The target is a peptidylprolyl isomerase from Aequorivita, possibly a single domain of it.

Target sequence: MKKIASILILLLSISAFSQDPVFQKSNPKAEERAIEITNSYDLQLSLTEKQELLFQQKVAEFLIRRYKIESEFSGKEKLDLLYNLQREETAEMNDILTRPQMDVYKQVKPTIQPLETVEKE

Starting antibody Fv, with VH and VL each numbered sequentially: VH: EVQLVESGGGLVQPGGSLRLSCAASGYTISTSIMNWVRQAPGKGLEWVGMINVLTGILRYNQKFKDRFTISVDKSKNTLYLQMNSLRAEDTAVYYCARLSEDFLIGHLDYWGQGTLVTVSS VL: DIQMTQSPSSLSASVGDRVTITCRASKTISSLLAWYQQKPGKAPKLLIYSASKLQSGVPSRFSGSGSGTDFTLTISSLQPEDFATYYCQQLLSGKLTFGQGTKVEIK

Structure prediction before any mutation:
């Protein structure tokens, strides 16, 4: 009984950490854009089915964070925050992509996910 | 002025082999994703496969993976399709086509005129 | 694999008619759909990309709409030169698929 209760508490804790509100369908703009961005990268990287799923989820998460920055900040401050966000996203892709894939990812990222839209403000 | 010109089609016996060429001009294919698409007489379009010329990554319609090989010679700006163990149902016009290089990747913006392959006794 | 189903397989229409062709994907493809026109003896020509964006040089009587699984190509006023076969196409997960085609015949 004690061991079963301890396992259930651990499983509930894991479930609580895995519930990411940024991945909920209440943000369909981010989810739809993530499909498009991931597909663009897949053509360059040849993602496995598992990589594609994880990559797409990560892109959606970062898009929601990008949209919040874009709605709350402007000018140089916005650009600095988006630059740091882009660096964080790139670092997190190391957990999903192989080394050869990461090299191509970094090479094509300025074309697929430019920061240019920030400067138009 | 992007142009794609296929050649190498002709009459071949069942079980035979044939290599098609697609000469590109007006741009350098070294970073392109190039496709082969075929069309049997009176039938619809059927994707054969593609090559990401930059990375060398190949994708095939599984129907053809054991008999057809896509390759490229960057120095000649030329895409190839090697077809082996040909069958009557491989009779078709074969097109090469370029995947668009804008950020909306997924559509074929330039097509060659096609080259006819006839597999008949 | 994603199946692309076009409807109708063929149609006959008069010059000036509004023509509608539909394409259904077996799974969501977002807006990643293209439309092509092919005239007899010619290579296909891109008309619409990203479901609704008109390729340069394509007449404005052509339009596309839809997202997810259901897509439409519309010709607002059919012209004699629009006699052709039309194909939808998707490319997701490195697998490119065409619809079976819709033949448009002029009465």
């Amino acid at each position: 009984m004690k061991k079963i209760a301890s396992i259930l508490i651990l499983l509930l804790s894991i479930s609580a950490f895995s519930q990411d509100p940024v991945f909920q369908k209440s943000n369909p703009k981010a989810e739809e854009r993530a499909i498009e961005i991931t597909n663009s990268y897949d053509l360059q990287l040849s993602l496995t089915e598992k990589q594609e799923l994880l990559f797409q989820q990560k892109v959606a998460e970062f898009l929601i964070r990008r949209y919040k920055i874009e709605s709350e900040f402007s000018g140089k401050e916005k650009l600095d925050l988006l630059y740091n966000l882009q660096r964080e996203e790139t670092a997190e892709m190391n957990d999903i992509l192989t080394r050869p894939q990461m090299d191509v990812y970094k090479q094509v990222k300025p074309t697929i996910q430019p920061l240019e839209t920030v400067e138009k403000e | 002025e992007v142009q794609l010109v296929e050649s190498g089609g002709g009459l071949v016996q069942p079980g035979g082999s044939l290599r098609l060429s697609c000469a590109a001009s007006g741009y350098t294919i070294s970073t392109s994703i190039m496709n082969w698409v075929r069309q049997a007489p009176g039938k619809g379009l059927e994707w054969v496969g593609m090559i990401n010329v930059l990375t060398g990554i190949l994708r095939y319609n599984q129907k053809f993976k054991d008999r057809f090989t896509i390759s490229v010679d960057k120095s000649k700006n030329t895409l190839y399709l090697q077809m082996n163990s040909l069958r009557a149902e491989d009779t078709a016009v074969y097109y090469c086509a370029r995947l668009s290089e804008d950020f909306l990747i997924g559509h074929l913006d330039y097509w060659g005129q096609g080259t006819l392959v006839t597999v008949s006794s | 694999d994603i199946q692309m189903t076009q409807s109708p397989s063929s149609l006959s229409a008069s010059v000036g008619d509004r023509v509608t062709i539909t394409c259904r994907a077996s799974k969501t493809i977002s807006s990643l759909l293209a439309w092509y026109q092919q005239k007899p003896g010619k290579a296909p020509k891109l008309l619409i990309y990203s479901a609704s964006k008109l390729q340069s040089g394509v007449p404005s009587r052509f339009s596309g709409s839809g997202s997810g699984t259901d897509f439409t190509l519309t010709i607002s006023s059919l012209q004699p030169e629009d006699f052709a076969t039309y194909y939808c196409q998707q490319l997701l997960s490195g697998k490119l698929t065409f619809g079976q085609g819709t033949k448009v015949e002029i009465k």

All structures and binding outcomes here came from computation, not measurement.

Round one put tyrosine in place of VH Asn52, which hydrogen-bonded to the target's Gln44 and Leu43 backbone, and asparagine in place of VH Arg59, which held target Asp42 by a salt bridge and Ser46 by a hydrogen bond. The pair was expected to hurt badly. No reliable pose emerged, perhaps because these polar anchors were disturbed.

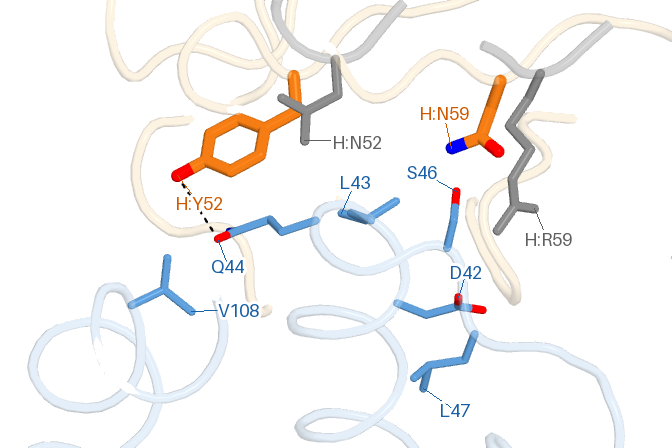
Tyrosine at VH 52 and asparagine at VH 59 near target Asp42, Leu43, Gln44 and Ser46, with old side chains gray, new ones orange and the target blue. Each close-up shows one of several predicted models, with close polar atoms joined by dashes; some don't hold up in repeat predictions, and the text doesn't count them.

Round two tried lysine in place of VH Ile57, which lay against target Leu45 and Ser46; aspartate in place of VL Ser31, which grazed target Glu36; and tyrosine in place of VL Ser93, hydrogen-bonded to target Asn39 and Glu52. Affinity was expected to fall sharply. The binder could not be placed confidently, though aspartate beside a glutamate suggested repulsion as one cause.

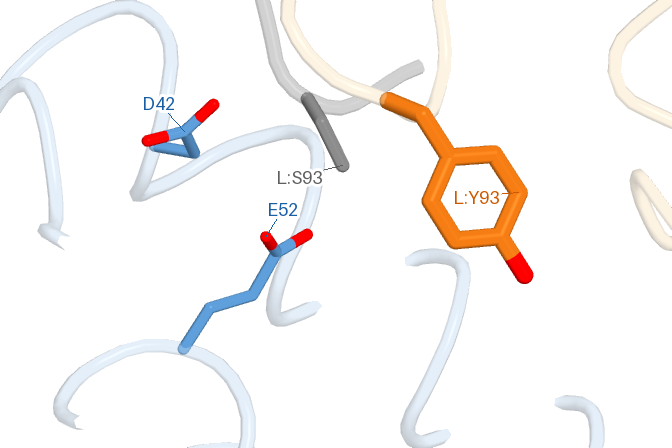
Tyrosine at VL 93, overlaid on the earlier pose, with target Asp42 and Glu52.

Round three brought threonine in place of VH Gly106, which had no lasting contact, and arginine in place of VL Ser31, at the edge of target Glu36. These swaps were expected to help, and the design became the current lead. Arginine formed salt bridges with Glu32 and Glu36, while threonine only brushed Asn39. VH Phe103 also settled against target Thr111 and Ile112. Matching the acidic helix with positive charge was the likeliest explanation, although neither swap was tested alone.

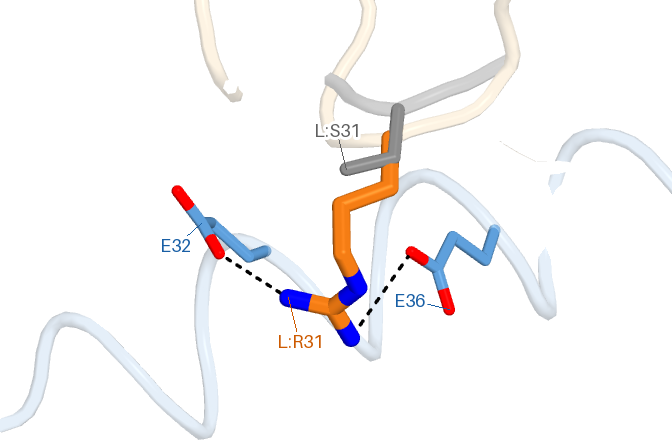
Arginine at VL 31 with target Glu32 and Glu36.

Round four used valine in place of VH Phe103, which rested on target Thr111 and Ile112, and tyrosine in place of VL Leu91, which covered target Leu43 and bonded to Asn39 through its backbone. This was expected to reduce affinity. Tyrosine kept leucine's contacts, and valine kept the packing but lost a backbone hydrogen bond to target Ser40, possibly the source of the setback.

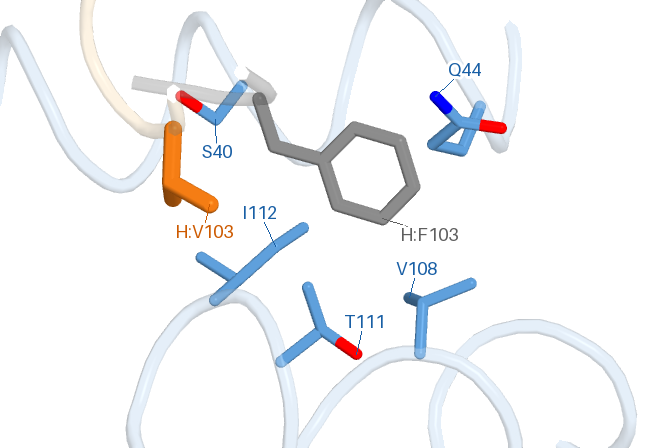
Valine at VH 103 with target Ser40, Thr111 and Ile112.

In round five came glycine in place of VH Leu99, lightly touching target Leu43, and tyrosine in place of VL Leu32, packed against target Glu36 and Asn39. A large loss of affinity was expected. With no trustworthy pose, a loosened loop and a crowded ring remained only guesses.

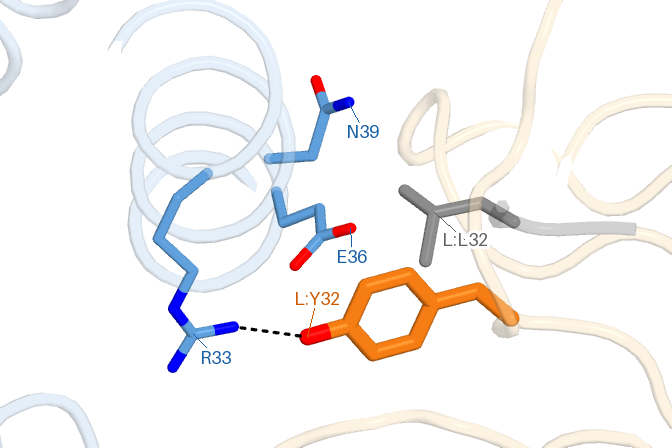
Tyrosine at VL 32 with target Arg33, Glu36 and Asn39.

Round six combined aspartate in place of VH Asn52, the partner of target Leu43 and Gln44; phenylalanine in place of VH Leu104, which skimmed target Arg33, Ser40 and Ile112; and threonine in place of VL Leu32, seated on target Glu36 and Asn39. Together they were expected to hurt severely, and the pose was again uncertain. Aspartate cannot donate a hydrogen bond to a backbone carbonyl as asparagine can, which may have contributed.

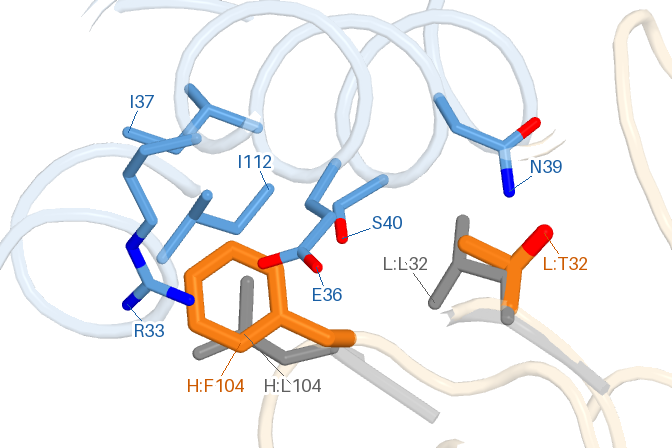
Phenylalanine at VH 104 and threonine at VL 32 with target Glu36, Asn39, Ser40 and Ile112.

Round seven set methionine in place of VL Ser30, which touched target Ile35 and hydrogen-bonded to Glu36, and tyrosine in place of VL Arg31, paired with target Glu32 and Glu36. The swaps were expected to reduce affinity greatly. Methionine lay on Glu32 and Ile35, and tyrosine hydrogen-bonded to Glu36, but the salt bridges vanished, as did a bond from framework VL Ser67 to Glu32. Neutral bulk apparently served this acidic patch poorly.

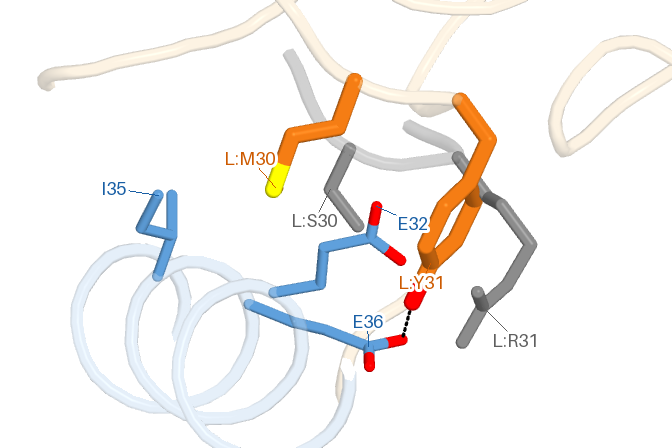
Methionine at VL 30 and tyrosine at VL 31 with target Glu32, Ile35 and Glu36.

Round eight introduced tryptophan in place of VH Ile57, which leaned on target Leu45 and Ser46, and tyrosine in place of VL Gly94, whose backbone bonded to target Asp42. The result was expected to hurt considerably. Tryptophan kept only Ser46, and tyrosine lay on Leu43. Asp42 lost both the backbone bond and its salt bridge with VH Arg59, suggesting that the added bulk disrupted this anchor.

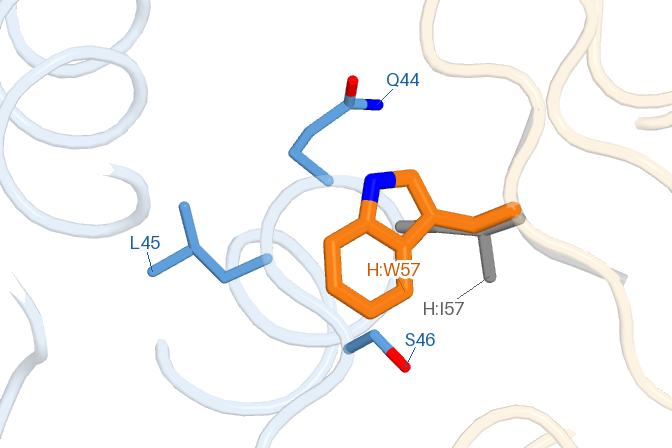
Tryptophan at VH 57 with target Gln44, Leu45 and Ser46.

Round nine tested tryptophan in place of VH Phe103, on target Thr111 and Ile112; tyrosine in place of VH Thr106, barely reaching target Asn39; and lysine in place of VL Leu92, against target Ile35 and Asn39. Affinity was expected to drop steeply. Yet tryptophan added Val108, and tyrosine hydrogen-bonded to Glu36 and Ser40 while covering Asn39 and Leu43. Lysine made only glancing contacts. The contacts alone did not explain so large a loss.

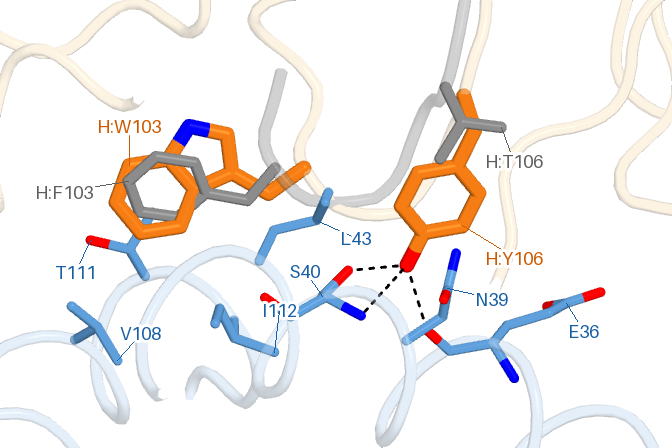
Tryptophan at VH 103 and tyrosine at VH 106 with target Ser40, Leu43, Val108 and Ile112.

Round ten placed tyrosine in place of VL Leu92, which met target Ile35 and Asn39, and tyrosine in place of VL Gly94, the backbone partner of target Asp42. These were expected to hurt heavily. Tyr92 gained a hydrogen bond to Glu52, and Tyr94 one to the Leu43 backbone. However, Asp42 again lost its backbone bond and its salt bridge with VH Arg59, as in round eight, implicating the shared tyrosine at VL 94.

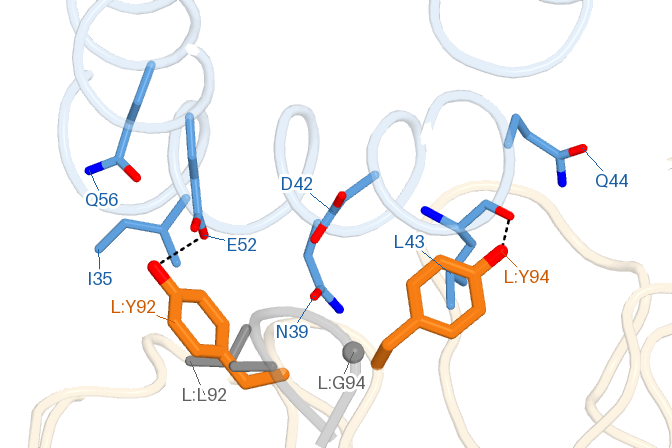
Tyrosines at VL 92 and 94 with target Asn39, Asp42, Leu43 and Glu52.

Round eleven paired proline in place of VL Ser30, in contact with target Ile35 and Glu36, with tyrosine in place of VL Leu92, on target Ile35 and Asn39. Lower affinity was expected. Tyrosine preserved the packing, but proline kept only Ile35. VL Arg31 lost its bridge to Glu36, and VL Ser67 and Ser93 lost their hydrogen bonds, so the light chain may have shifted.

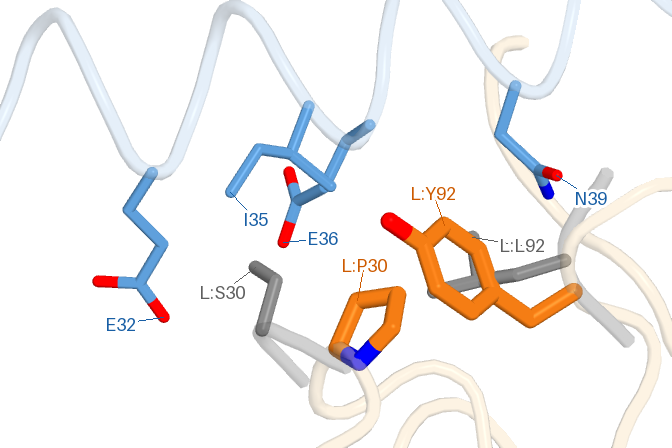
Proline at VL 30 and tyrosine at VL 92 with target Ile35, Glu36 and Asn39.

Round twelve offered arginine in place of VL Leu32, against target Glu36 and Asn39, and tyrosine in place of VL Leu92, against target Ile35 and Asn39. This was expected to reduce affinity drastically, and it yielded no dependable pose. Tyr92 had permitted a pose before, so suspicion fell on replacing Leu32.

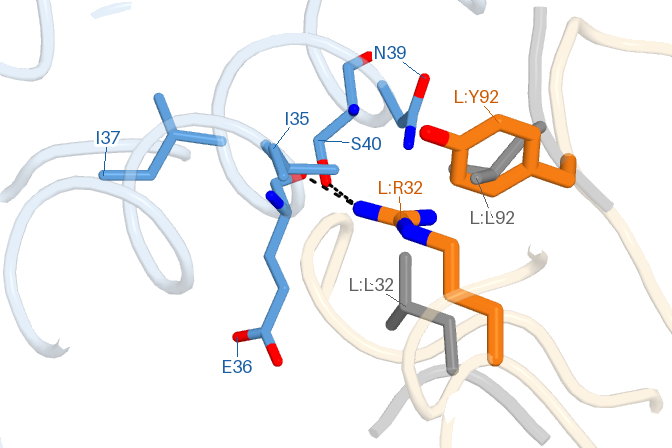
Arginine at VL 32 and tyrosine at VL 92 with target Ile35, Glu36 and Asn39.

Round thirteen took leucine in place of VH Phe103, which bonded to target Ser40 and covered Thr111 and Ile112, and alanine in place of VL Ser30, which touched target Ile35 and hydrogen-bonded to Glu36. The pair was expected to enhance affinity, and both swaps entered the current lead. Leucine retained phenylalanine's contacts. Alanine fitted against Glu32, Ile35 and Glu36, and VL Arg31 gained a backbone bond to Glu36. Closer seating on the helix may have outweighed serine's lost hydrogen bond.

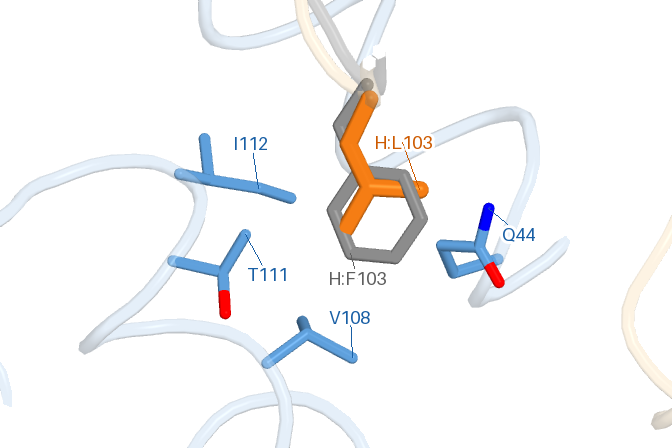
Leucine at VH 103 with target Val108, Thr111 and Ile112.

Round fourteen had asparagine in place of VH Thr106, which grazed target Asn39 and Leu43; serine in place of VL Ala30, on target Glu32, Ile35 and Glu36; and lysine in place of VL Arg31, bridged to both glutamates. The combination was expected to hurt. Asparagine and serine added hydrogen bonds, but lysine scarcely reached either glutamate. Arginine's longer reach and broad charged group probably mattered beyond charge alone.

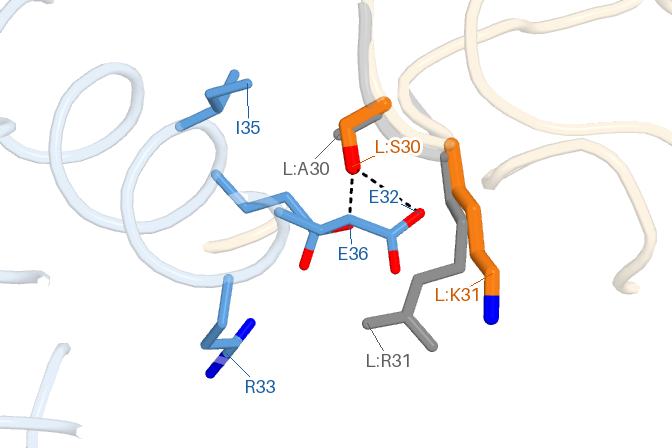
Serine at VL 30 and lysine at VL 31 with target Glu32, Ile35 and Glu36.

Round fifteen examined serine in place of VH Thr28 and glycine in place of VH Leu54, neither of which steadily touched the target. Affinity was expected to stay about the same, and the current lead stood. Both positions remained out of contact, which probably explained the indifference, although VL Ser67 lost its bond to target Glu32.

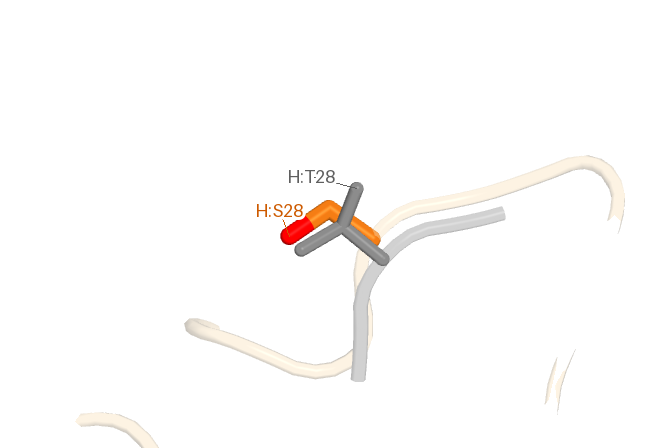
Serine at VH 28, with no target residue near enough to draw.

Round sixteen joined arginine in place of VH Ile105 and aspartate in place of VH His107, both without steady contacts, to lysine in place of VL Leu92, then resting on target Asn39. These swaps were expected to help, and all passed into the current lead. Lysine packed on Ile35, and VH Leu103 reached Val108, while VL Arg31 lost its bridge to Glu32. The new VH residues stayed clear of the target and may have shaped their loop. Since Lys92 had also appeared in round nine's loss, it could not simply take the credit.

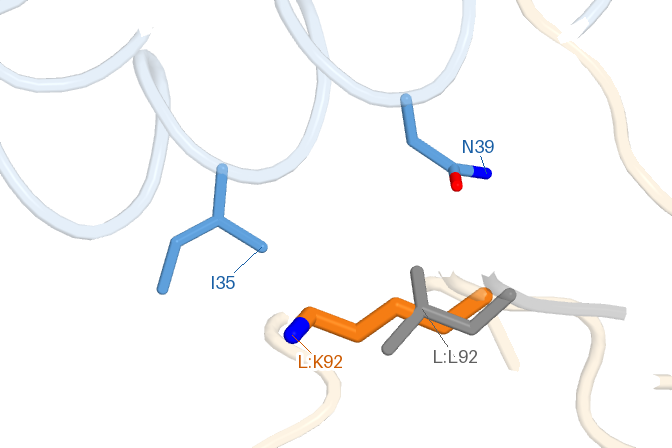
Lysine at VL 92 with target Ile35 and Asn39.

Round seventeen tried serine in place of VH Thr28 and asparagine in place of VH Asp102, both lacking stable target contacts. Little change in affinity was expected, and neither was kept. Both stayed uninvolved, and a restored bridge between VL Arg31 and target Glu32 brought no evident benefit.

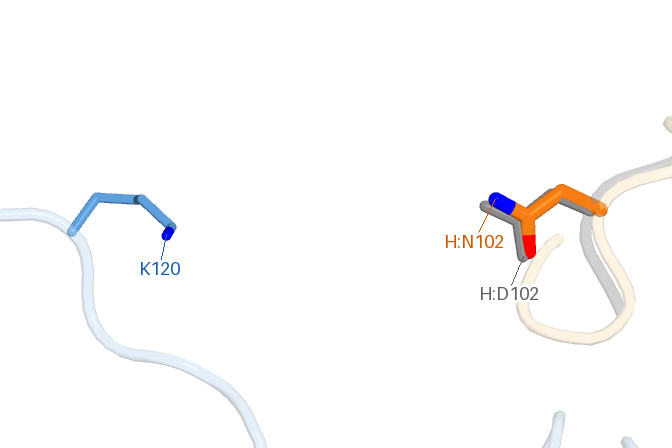
Asparagine at VH 102 with target Lys120.

The best design was that of round sixteen, with a confidently modelled interface and far stronger predicted binding than the start. It carried VH Leu103, Arg105, Thr106 and Asp107, and VL Ala30, Arg31 and Lys92.

Its sequence: VH: EVQLVESGGGLVQPGGSLRLSCAASGYTISTSIMNWVRQAPGKGLEWVGMINVLTGILRYNQKFKDRFTISVDKSKNTLYLQMNSLRAEDTAVYYCARLSEDLLRTDLDYWGQGTLVTVSS VL: DIQMTQSPSSLSASVGDRVTITCRASKTIARLLAWYQQKPGKAPKLLIYSASKLQSGVPSRFSGSGSGTDFTLTISSLQPEDFATYYCQQLKSGKLTFGQGTKVEIK

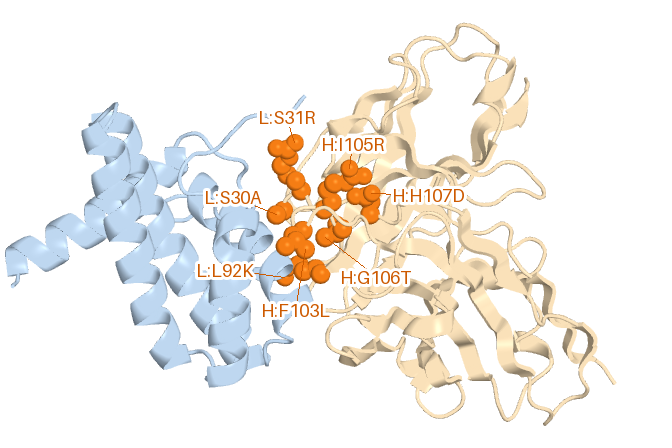
The final complex, with the target pale blue, the binder pale orange and side chains changed from the start as orange spheres.

For this target, the predictions favored a small residue at VL 30, arginine at VL 31 and leucine at VL 32 against the helix bearing Glu32, Ile35 and Glu36. They favored keeping VL Leu91 and Ser93 around target Asn39, Leu43 and Glu52, and VH Asn52, Ile57 and Arg59 along the stretch from target Asp42 to Ser46. A medium aliphatic side chain at VH 103, beside VH Leu104, suited the patch of target Val108, Thr111 and Ile112. They disfavored bulk at VL 94, replacement of VL Leu32 or Arg31, and new aromatic rings, which featured only in designs predicted to bind more weakly. Because swaps always came in groups, each preference remained an inference.